Engineering a Minibinder Against a MEDS Domain Protein

The target is a MEDS domain-containing protein from Cuniculiplasma: MLIYAPGKEDHREKSLKELVNLIIGKNPGRIFISLESGSEAVRNKLTEEFKNIPVNVVECDFAGKVPDKGQSTDLQVKRKVLELGLDTIAKYVENINESVESLNSEITMSLFRAFFIFYSNAMPEDYEILYEDRRMCILGKLVHEKIEQGDLLIVSPWDAYWFKDEFEKIKY

The starting binder is a helical chain of 64 residues: MDFFEILPKKGDGDKSRRVAPFFQKLLELMSSDNSEELRKFVEENEEAIEDAWDFLRDFADRFQ

This is the structural model for those sequences.
């Protein structure tokens, strides 16, 4: 299974061109798309380019889920620490946003893994609500569709490391 | 712990040696119930926290 992260939505046009060339070379059996936003636009583009490859959007609706609404000063301090990290990683992503190769590099995956391991240990309930529940829901749908090695999964750069690690665990 | 093995353990100068223990201390405080110690640490070290995150970004940039 090939896991590829396109760039941020407003820069996605160039990384999508690179992705189209990769799809030509790899010729996957199916394409699954699960982006935070713009999944249908990518589906439409890839369906237009590749009439012989099924392209499926897989989504789980977690909009409006928020951690504990009663916010203590302690929770605000913890969230500030994590926000500083998110902002820093977002700047890194902006610098490589048009390169599918860079977005999928081992060092990029390691950066995201390190951050989200820290996040999950520091604020496990926030991590569960904001990231893990959605990721687990998407994974469940992909497994139900019997996603296989010849398929392509397109996810956000923020999620790519997680799906790679999870599919390795289930010995896919 | 996989998190601490991912962090840069070796590099030039004192920043590399300080980043992993700094994140470990921060994580211990964030995981504890001692909210006063956490608040004080973050208040006194806000710039150092920003610098630690920036170090990880710069490390990733260098090893692209």

The site is a largely helical surface of the target, where nonpolar side chains such as Val81, Leu84 and Phe118 lie alongside Lys78, Lys80 and Tyr92. At the start, the binder's first helix lays Phe3 and Ile6 against Ala114, its second sets Met30 among Val81, Leu82 and Phe118, and its third runs from Thr73 to Tyr92. Throughout, residues numbered up to 64 are the binder's, and higher numbers are the target's. Nothing here was measured: every structure and every effect on binding comes from computation.

The first step puts tryptophan in place of Phe23 and methionine in place of Gln64, for a predicted loss of affinity. The variant has no reliable pose. In the starting design, Phe23 rests on Phe118, and the terminal Gln64 hydrogen-bonds to Tyr92 and Thr108. A larger ring may not fit, and methionine lacks the amide suited to those bonds. The starting design remains the current lead.

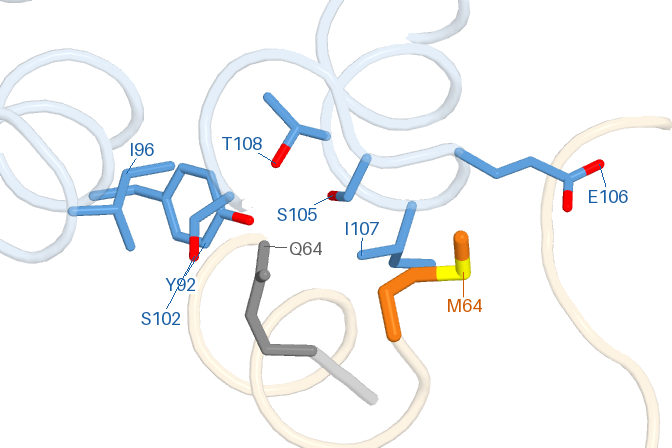
Methionine in place of Gln64, overlaid on the earlier pose near Tyr92 and Thr108, with the old side chain gray, the new one orange and target residues blue. Each close-up shows one of several predicted models, with close polar atoms joined by dashes; a bond that most other predictions lack is treated as absent in the text.

With glutamate in place of Asp61 and asparagine in place of Gln64, we would expect stronger binding than the current lead's. Glu61, one carbon longer, still lies against Tyr92 and now reaches Asn95 with a hydrogen bond. The shorter Asn64 keeps the bond to Tyr92 and exchanges Thr108 for Ser102 and Ser105. This richer polar network plausibly outweighs a few contacts lost elsewhere, and both changes are carried forward.

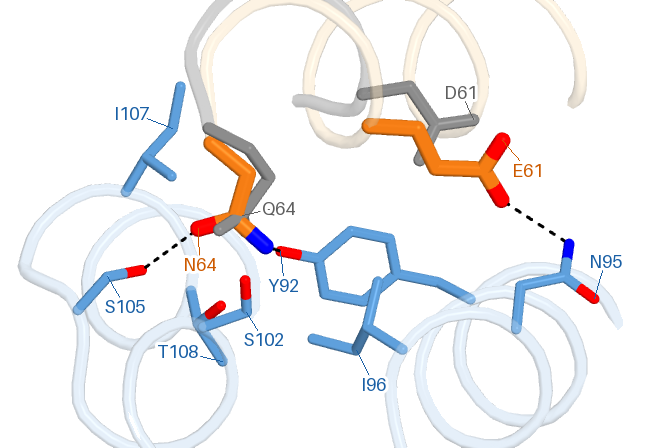
Glutamate in place of Asp61 and asparagine in place of Gln64, with target Tyr92, Asn95, Ser102 and Ser105.

Applied to the current lead, arginine in place of Phe3 and glutamate in place of Met30 are predicted to disfavor binding heavily. No dependable pose emerges. In the lead, Phe3 covers Ile107, Ser110 and Leu111, while Met30 nestles among Lys78, Val81, Leu82, Phe118 and Ala122. Both changes bring charge to largely nonpolar surfaces, where shedding water is probably costly.

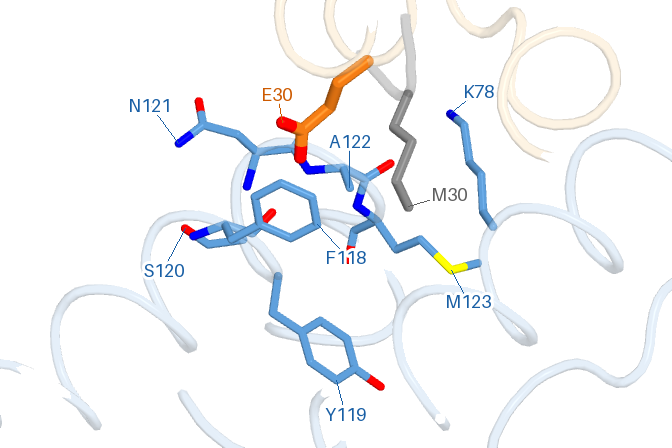
Glutamate in place of Met30, overlaid on the earlier pose near Lys78, Phe118 and Ala122.

On the next prediction, valine in place of Phe4 and glutamate in place of Ala60 would make binding weaker. The pose is again uncertain. Phe4 only grazes Ala114 in the lead, but Ala60 sits against the ring of Tyr92, where there may be little room for a longer, charged side chain.

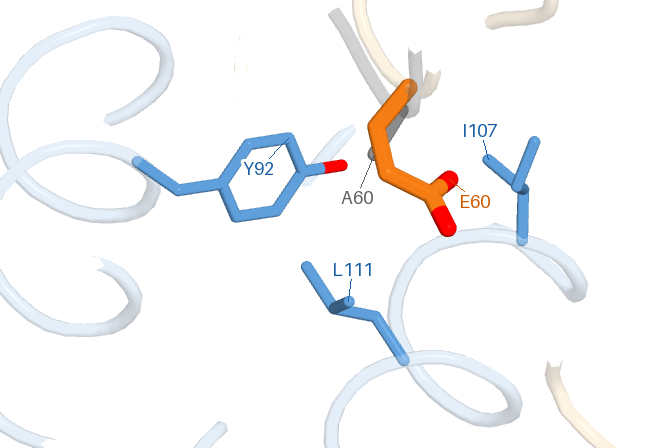
Glutamate in place of Ala60, overlaid on the earlier pose near Tyr92, Ile107 and Leu111.

With arginine in place of Lys25 and glycine in place of Ser35, the binder is expected to bind more tightly. Position 25 makes no lasting contact in either form, and Gly35 only brushes Asp74, which the serine lay against. Elsewhere, Glu46 loses its packing on Lys80, and Asn64 a hydrogen bond to Ser102. The contacts do not explain the gain, but the variant becomes the current lead.

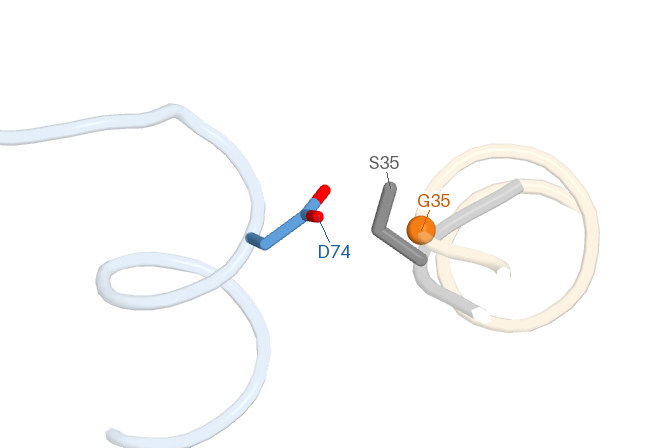
Glycine in place of Ser35, beside target Asp74.

Isoleucine in place of Leu56 and arginine in place of Glu61 give a large predicted loss of affinity. The variant cannot be placed with confidence. Leu56 has only a glancing contact with Leu111 in the lead, whereas Glu61 lies on Tyr92 and bonds to Asn95. Arginine may disrupt that bond while bringing positive charge near Lys91, though the branched isoleucine could also unsettle the helix.

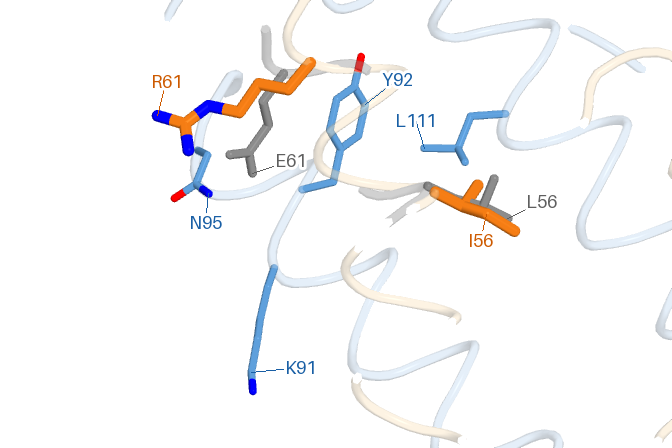
Arginine in place of Glu61 and isoleucine in place of Leu56, with target Lys91, Tyr92, Asn95 and Leu111.

For the variant with leucine in place of Val42 and asparagine in place of Glu46, we would expect weaker binding. Val42 touches both Val77 and Val81, but the larger leucine keeps only Val81. Neutral Asn46 gives up the salt bridge to Lys80 and finds no other partner. Either loss could account for the result.

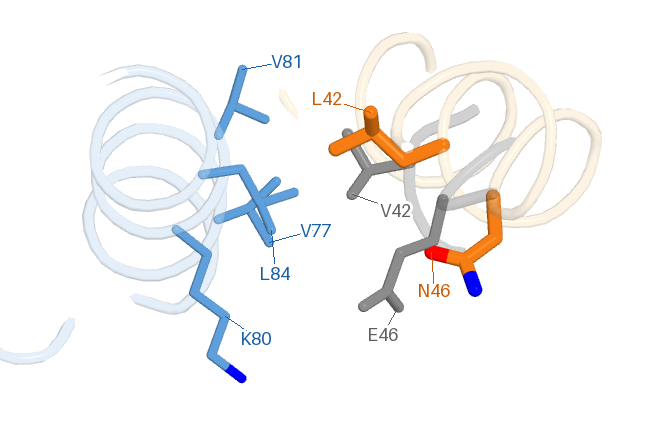
Leucine in place of Val42 and asparagine in place of Glu46, with target Val77, Lys80 and Val81.

Threonine in place of Ser31 and alanine in place of Arg62, applied together, favor binding in the prediction. Ser31 just reaches Asn121, and threonine, with its extra methyl group, also brushes Ala122. Position 62 has no steady partner before or after, and Asn64 loses a bond to the backbone of Ser102. These small shifts offer no clear explanation. Both changes join the current lead.

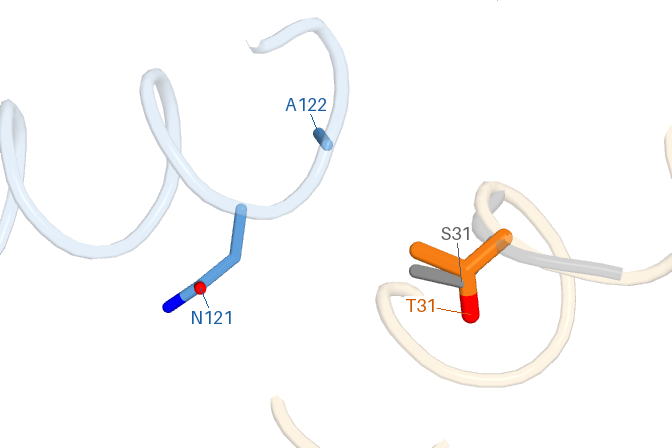
Threonine in place of Ser31, beside target Asn121 and Ala122.

On this step's prediction, threonine in place of Leu56 and histidine in place of Asn64 would make binding much weaker. Thr56 skims Leu111 as leucine did. His64, however, rests on Ile96 and makes none of asparagine's hydrogen bonds to Tyr92, Ser105 and Thr108. Phe3 also moves from Ile107, Ser110 and Leu111 to Phe118. The ring may fit the polar pocket poorly, although the change at 56 could contribute.

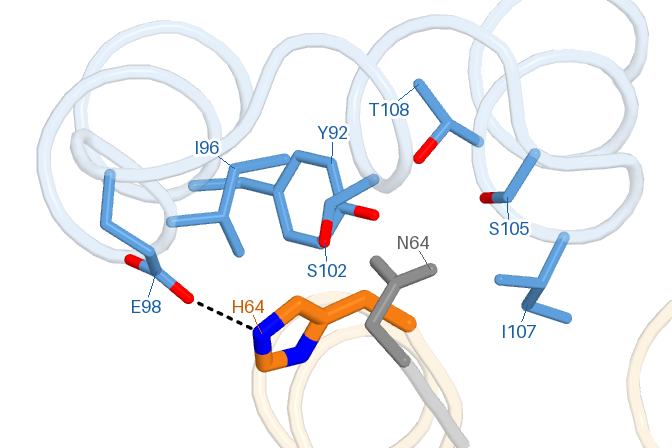
Histidine in place of Asn64, with target Tyr92, Ile96, Ser105 and Thr108.

With glutamate in place of Phe3 and methionine in place of Phe4, the binder is expected to bind more loosely. Glu3 abandons the patch of Ile107, Ser110 and Leu111, and Met4 barely reaches Ile117, where Phe4 lay on Ala114. Ile6 and Ala60 pick up nonpolar contacts, but these apparently cannot replace the two aromatic rings.

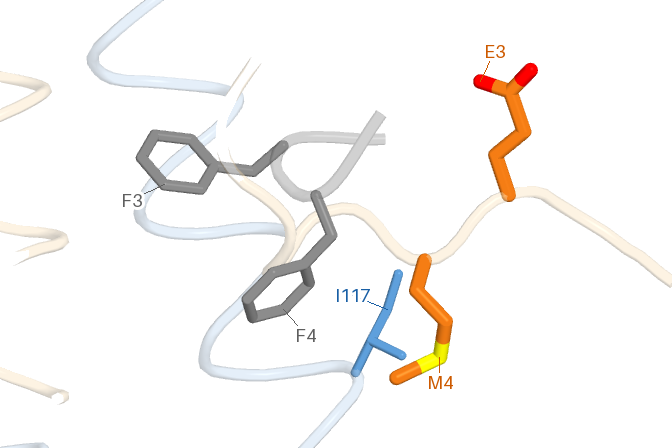
Glutamate in place of Phe3 and methionine in place of Phe4 near target Ile117, with the old binder overlaid on the new pose.

Glycine in place of Leu38 and glutamine in place of Arg57 bring a steep predicted drop in affinity. No trustworthy pose is found. In the lead, Leu38 covers Val77 and Lys78, and Arg57 stretches along Thr88, Lys91 and Tyr92. Glutamine removes a like charge near Lys91, but any relief seems outweighed, perhaps by its shorter reach or by the loss of the leucine side chain.

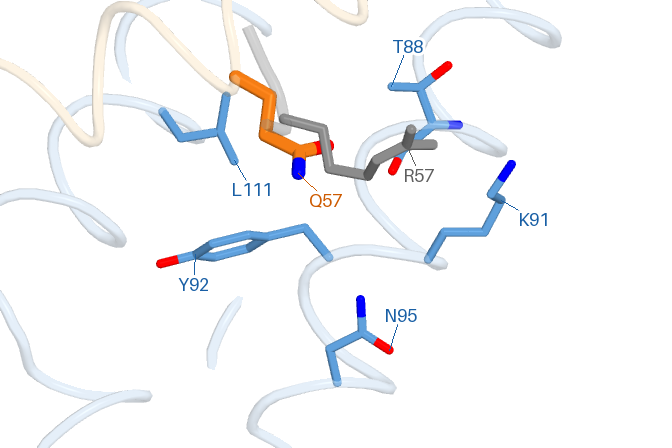
Glutamine in place of Arg57, with target Thr88, Lys91 and Tyr92.

With isoleucine in place of Leu7 and serine in place of Leu27, we would expect binding to be stronger. Neither residue at 7 holds a contact with the target. Ser27 still touches Phe118 but gives up Asn121 and Ala122, and Phe23 leaves Phe118. Meanwhile Thr31 settles against Asn121, and Asn64 regains its bond to the backbone of Ser102. The smaller side chain may let the helix seat differently, though its effect is not isolated. This variant becomes the current lead.

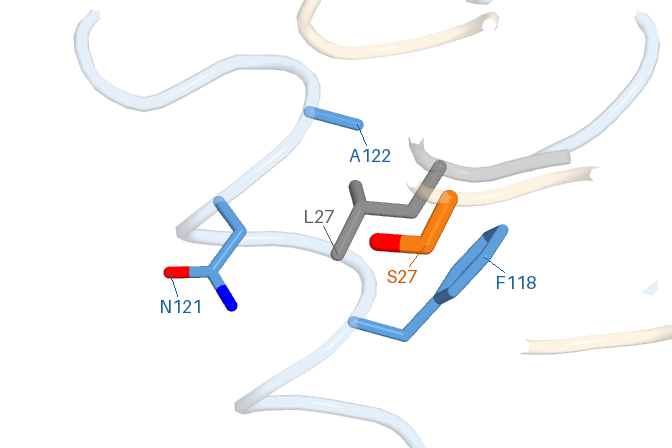
Serine in place of Leu27, with target Phe118, Asn121 and Ala122.

Applied to that lead, methionine in place of Phe4 and proline in place of Glu36 are predicted to disfavor binding strongly. Met4 loses Ala114, Phe3 slides from Ser110 and Leu111 to Ala114, Phe115 and Phe118, and the backbone of Met1 loses its hydrogen bond to Ser110. Pro36 grazes Asp74 where glutamate had no steady partner, and its rigid ring may strain the third helix.

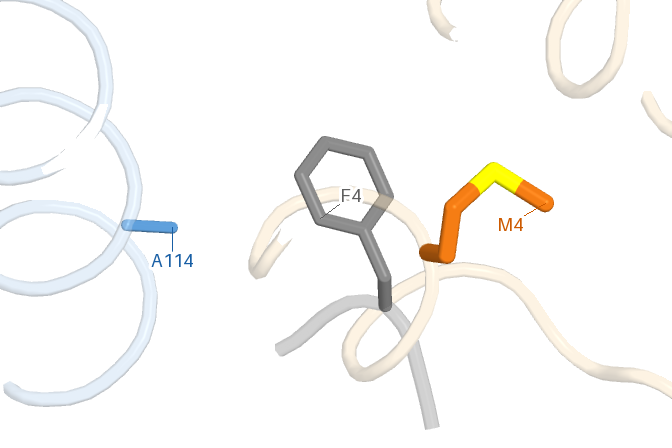
Methionine in place of Phe4, beside target Ala114.

On the next prediction, methionine in place of Phe4 and valine in place of Phe59 would make binding weaker. Position 59 has no lasting contact either way. Met4 again loses Ala114, Phe3 again leaves Ser110 and Leu111, and Met1 loses its bond. The same shift with a different accompanying change suggests that Phe4 helps position the first helix.

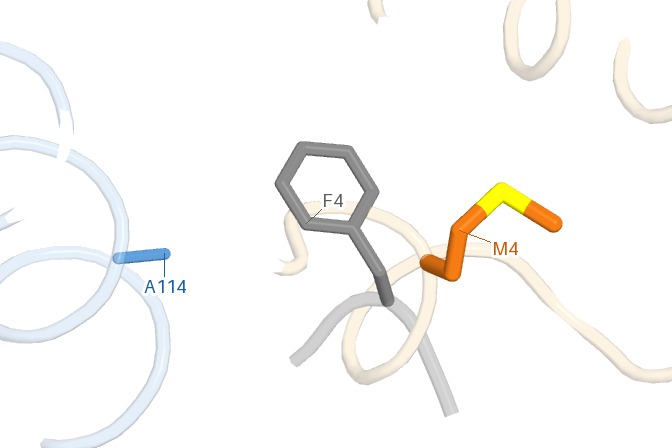
Methionine in place of Phe4, shown with Ala114 of the target.

With glutamate in place of Phe3 and isoleucine in place of Leu56, the binder is expected to bind far more loosely. Glu3 leaves Ser110 and Leu111 for Ile117, while Ile56 keeps a faint contact with Leu111. Met1, Trp53 and Asn64 each lose a hydrogen bond, so the disturbance appears to spread across the interface.

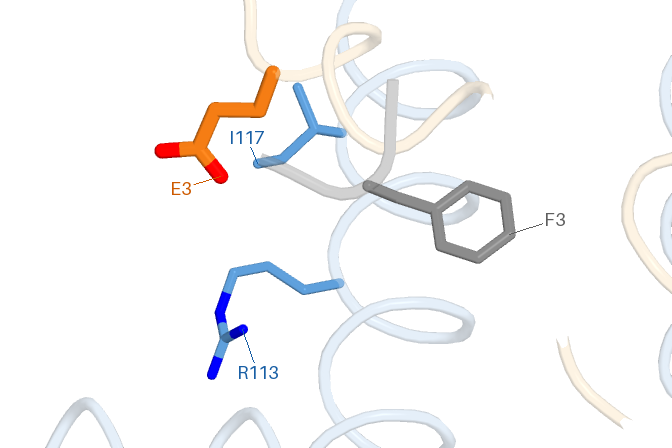
Glutamate in place of Phe3 near target Arg113 and Ile117, with the old binder overlaid on the new pose.

Histidine in place of Phe3 and isoleucine in place of Glu61 give a large predicted loss of affinity. The pose is unreliable, so only the lead's contacts can guide us. Histidine is smaller and more polar than the ring that covers Ser110 and Leu111, and an isoleucine side chain cannot hydrogen-bond to Asn95.

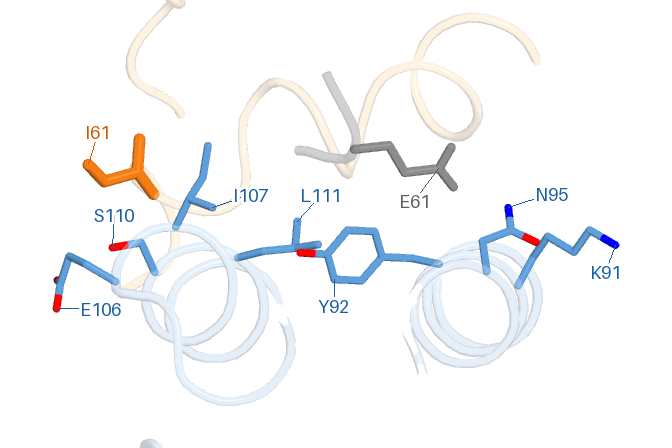
Isoleucine in place of Glu61, overlaid on the earlier pose near Lys91, Tyr92 and Asn95.

The best design overall is therefore the lead that acquired Ile7 and Ser27, and it also carries Arg25, Thr31, Gly35, Glu61, Ala62 and Asn64. Its interface is modelled with confidence, and it is predicted to bind far better than the starting design.

Its sequence is: MDFFEIIPKKGDGDKSRRVAPFFQRLSELMTSDNGEELRKFVEENEEAIEDAWDFLRDFAEAFN

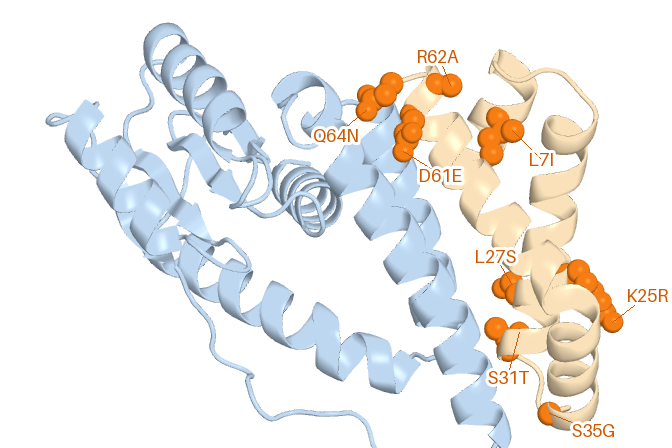
The final complex, with the target pale blue, the binder pale orange and side chains that differ from the start as orange spheres.

Because changes came in pairs, the preferences at single positions are inferences. The predictions favor a nonpolar core, with Met30 against Val81, Leu82 and Phe118, Leu38 and Val42 over Val77, and phenylalanines at 3 and 4 on Leu111 and Ala114. Trp53, never varied, spans Leu84 to Phe118 and bonds to the backbone of Val81. Around this core they favor well-matched polar groups: an acid at 46 for Lys80, the long Arg57 along Tyr92, glutamate at 61 to reach Asn95, and a short amide at 64 among Tyr92, Ser102, Ser105 and Thr108. Small residues suit positions 27, 35 and 60.

The predictions argue against charge at 3, 30 or 60, against replacing either of the two phenylalanines, and against giving up the polar contacts at 46, 61 and 64. They also favor keeping Leu56, since every variant that alters it fares much worse even though it scarcely touches the target.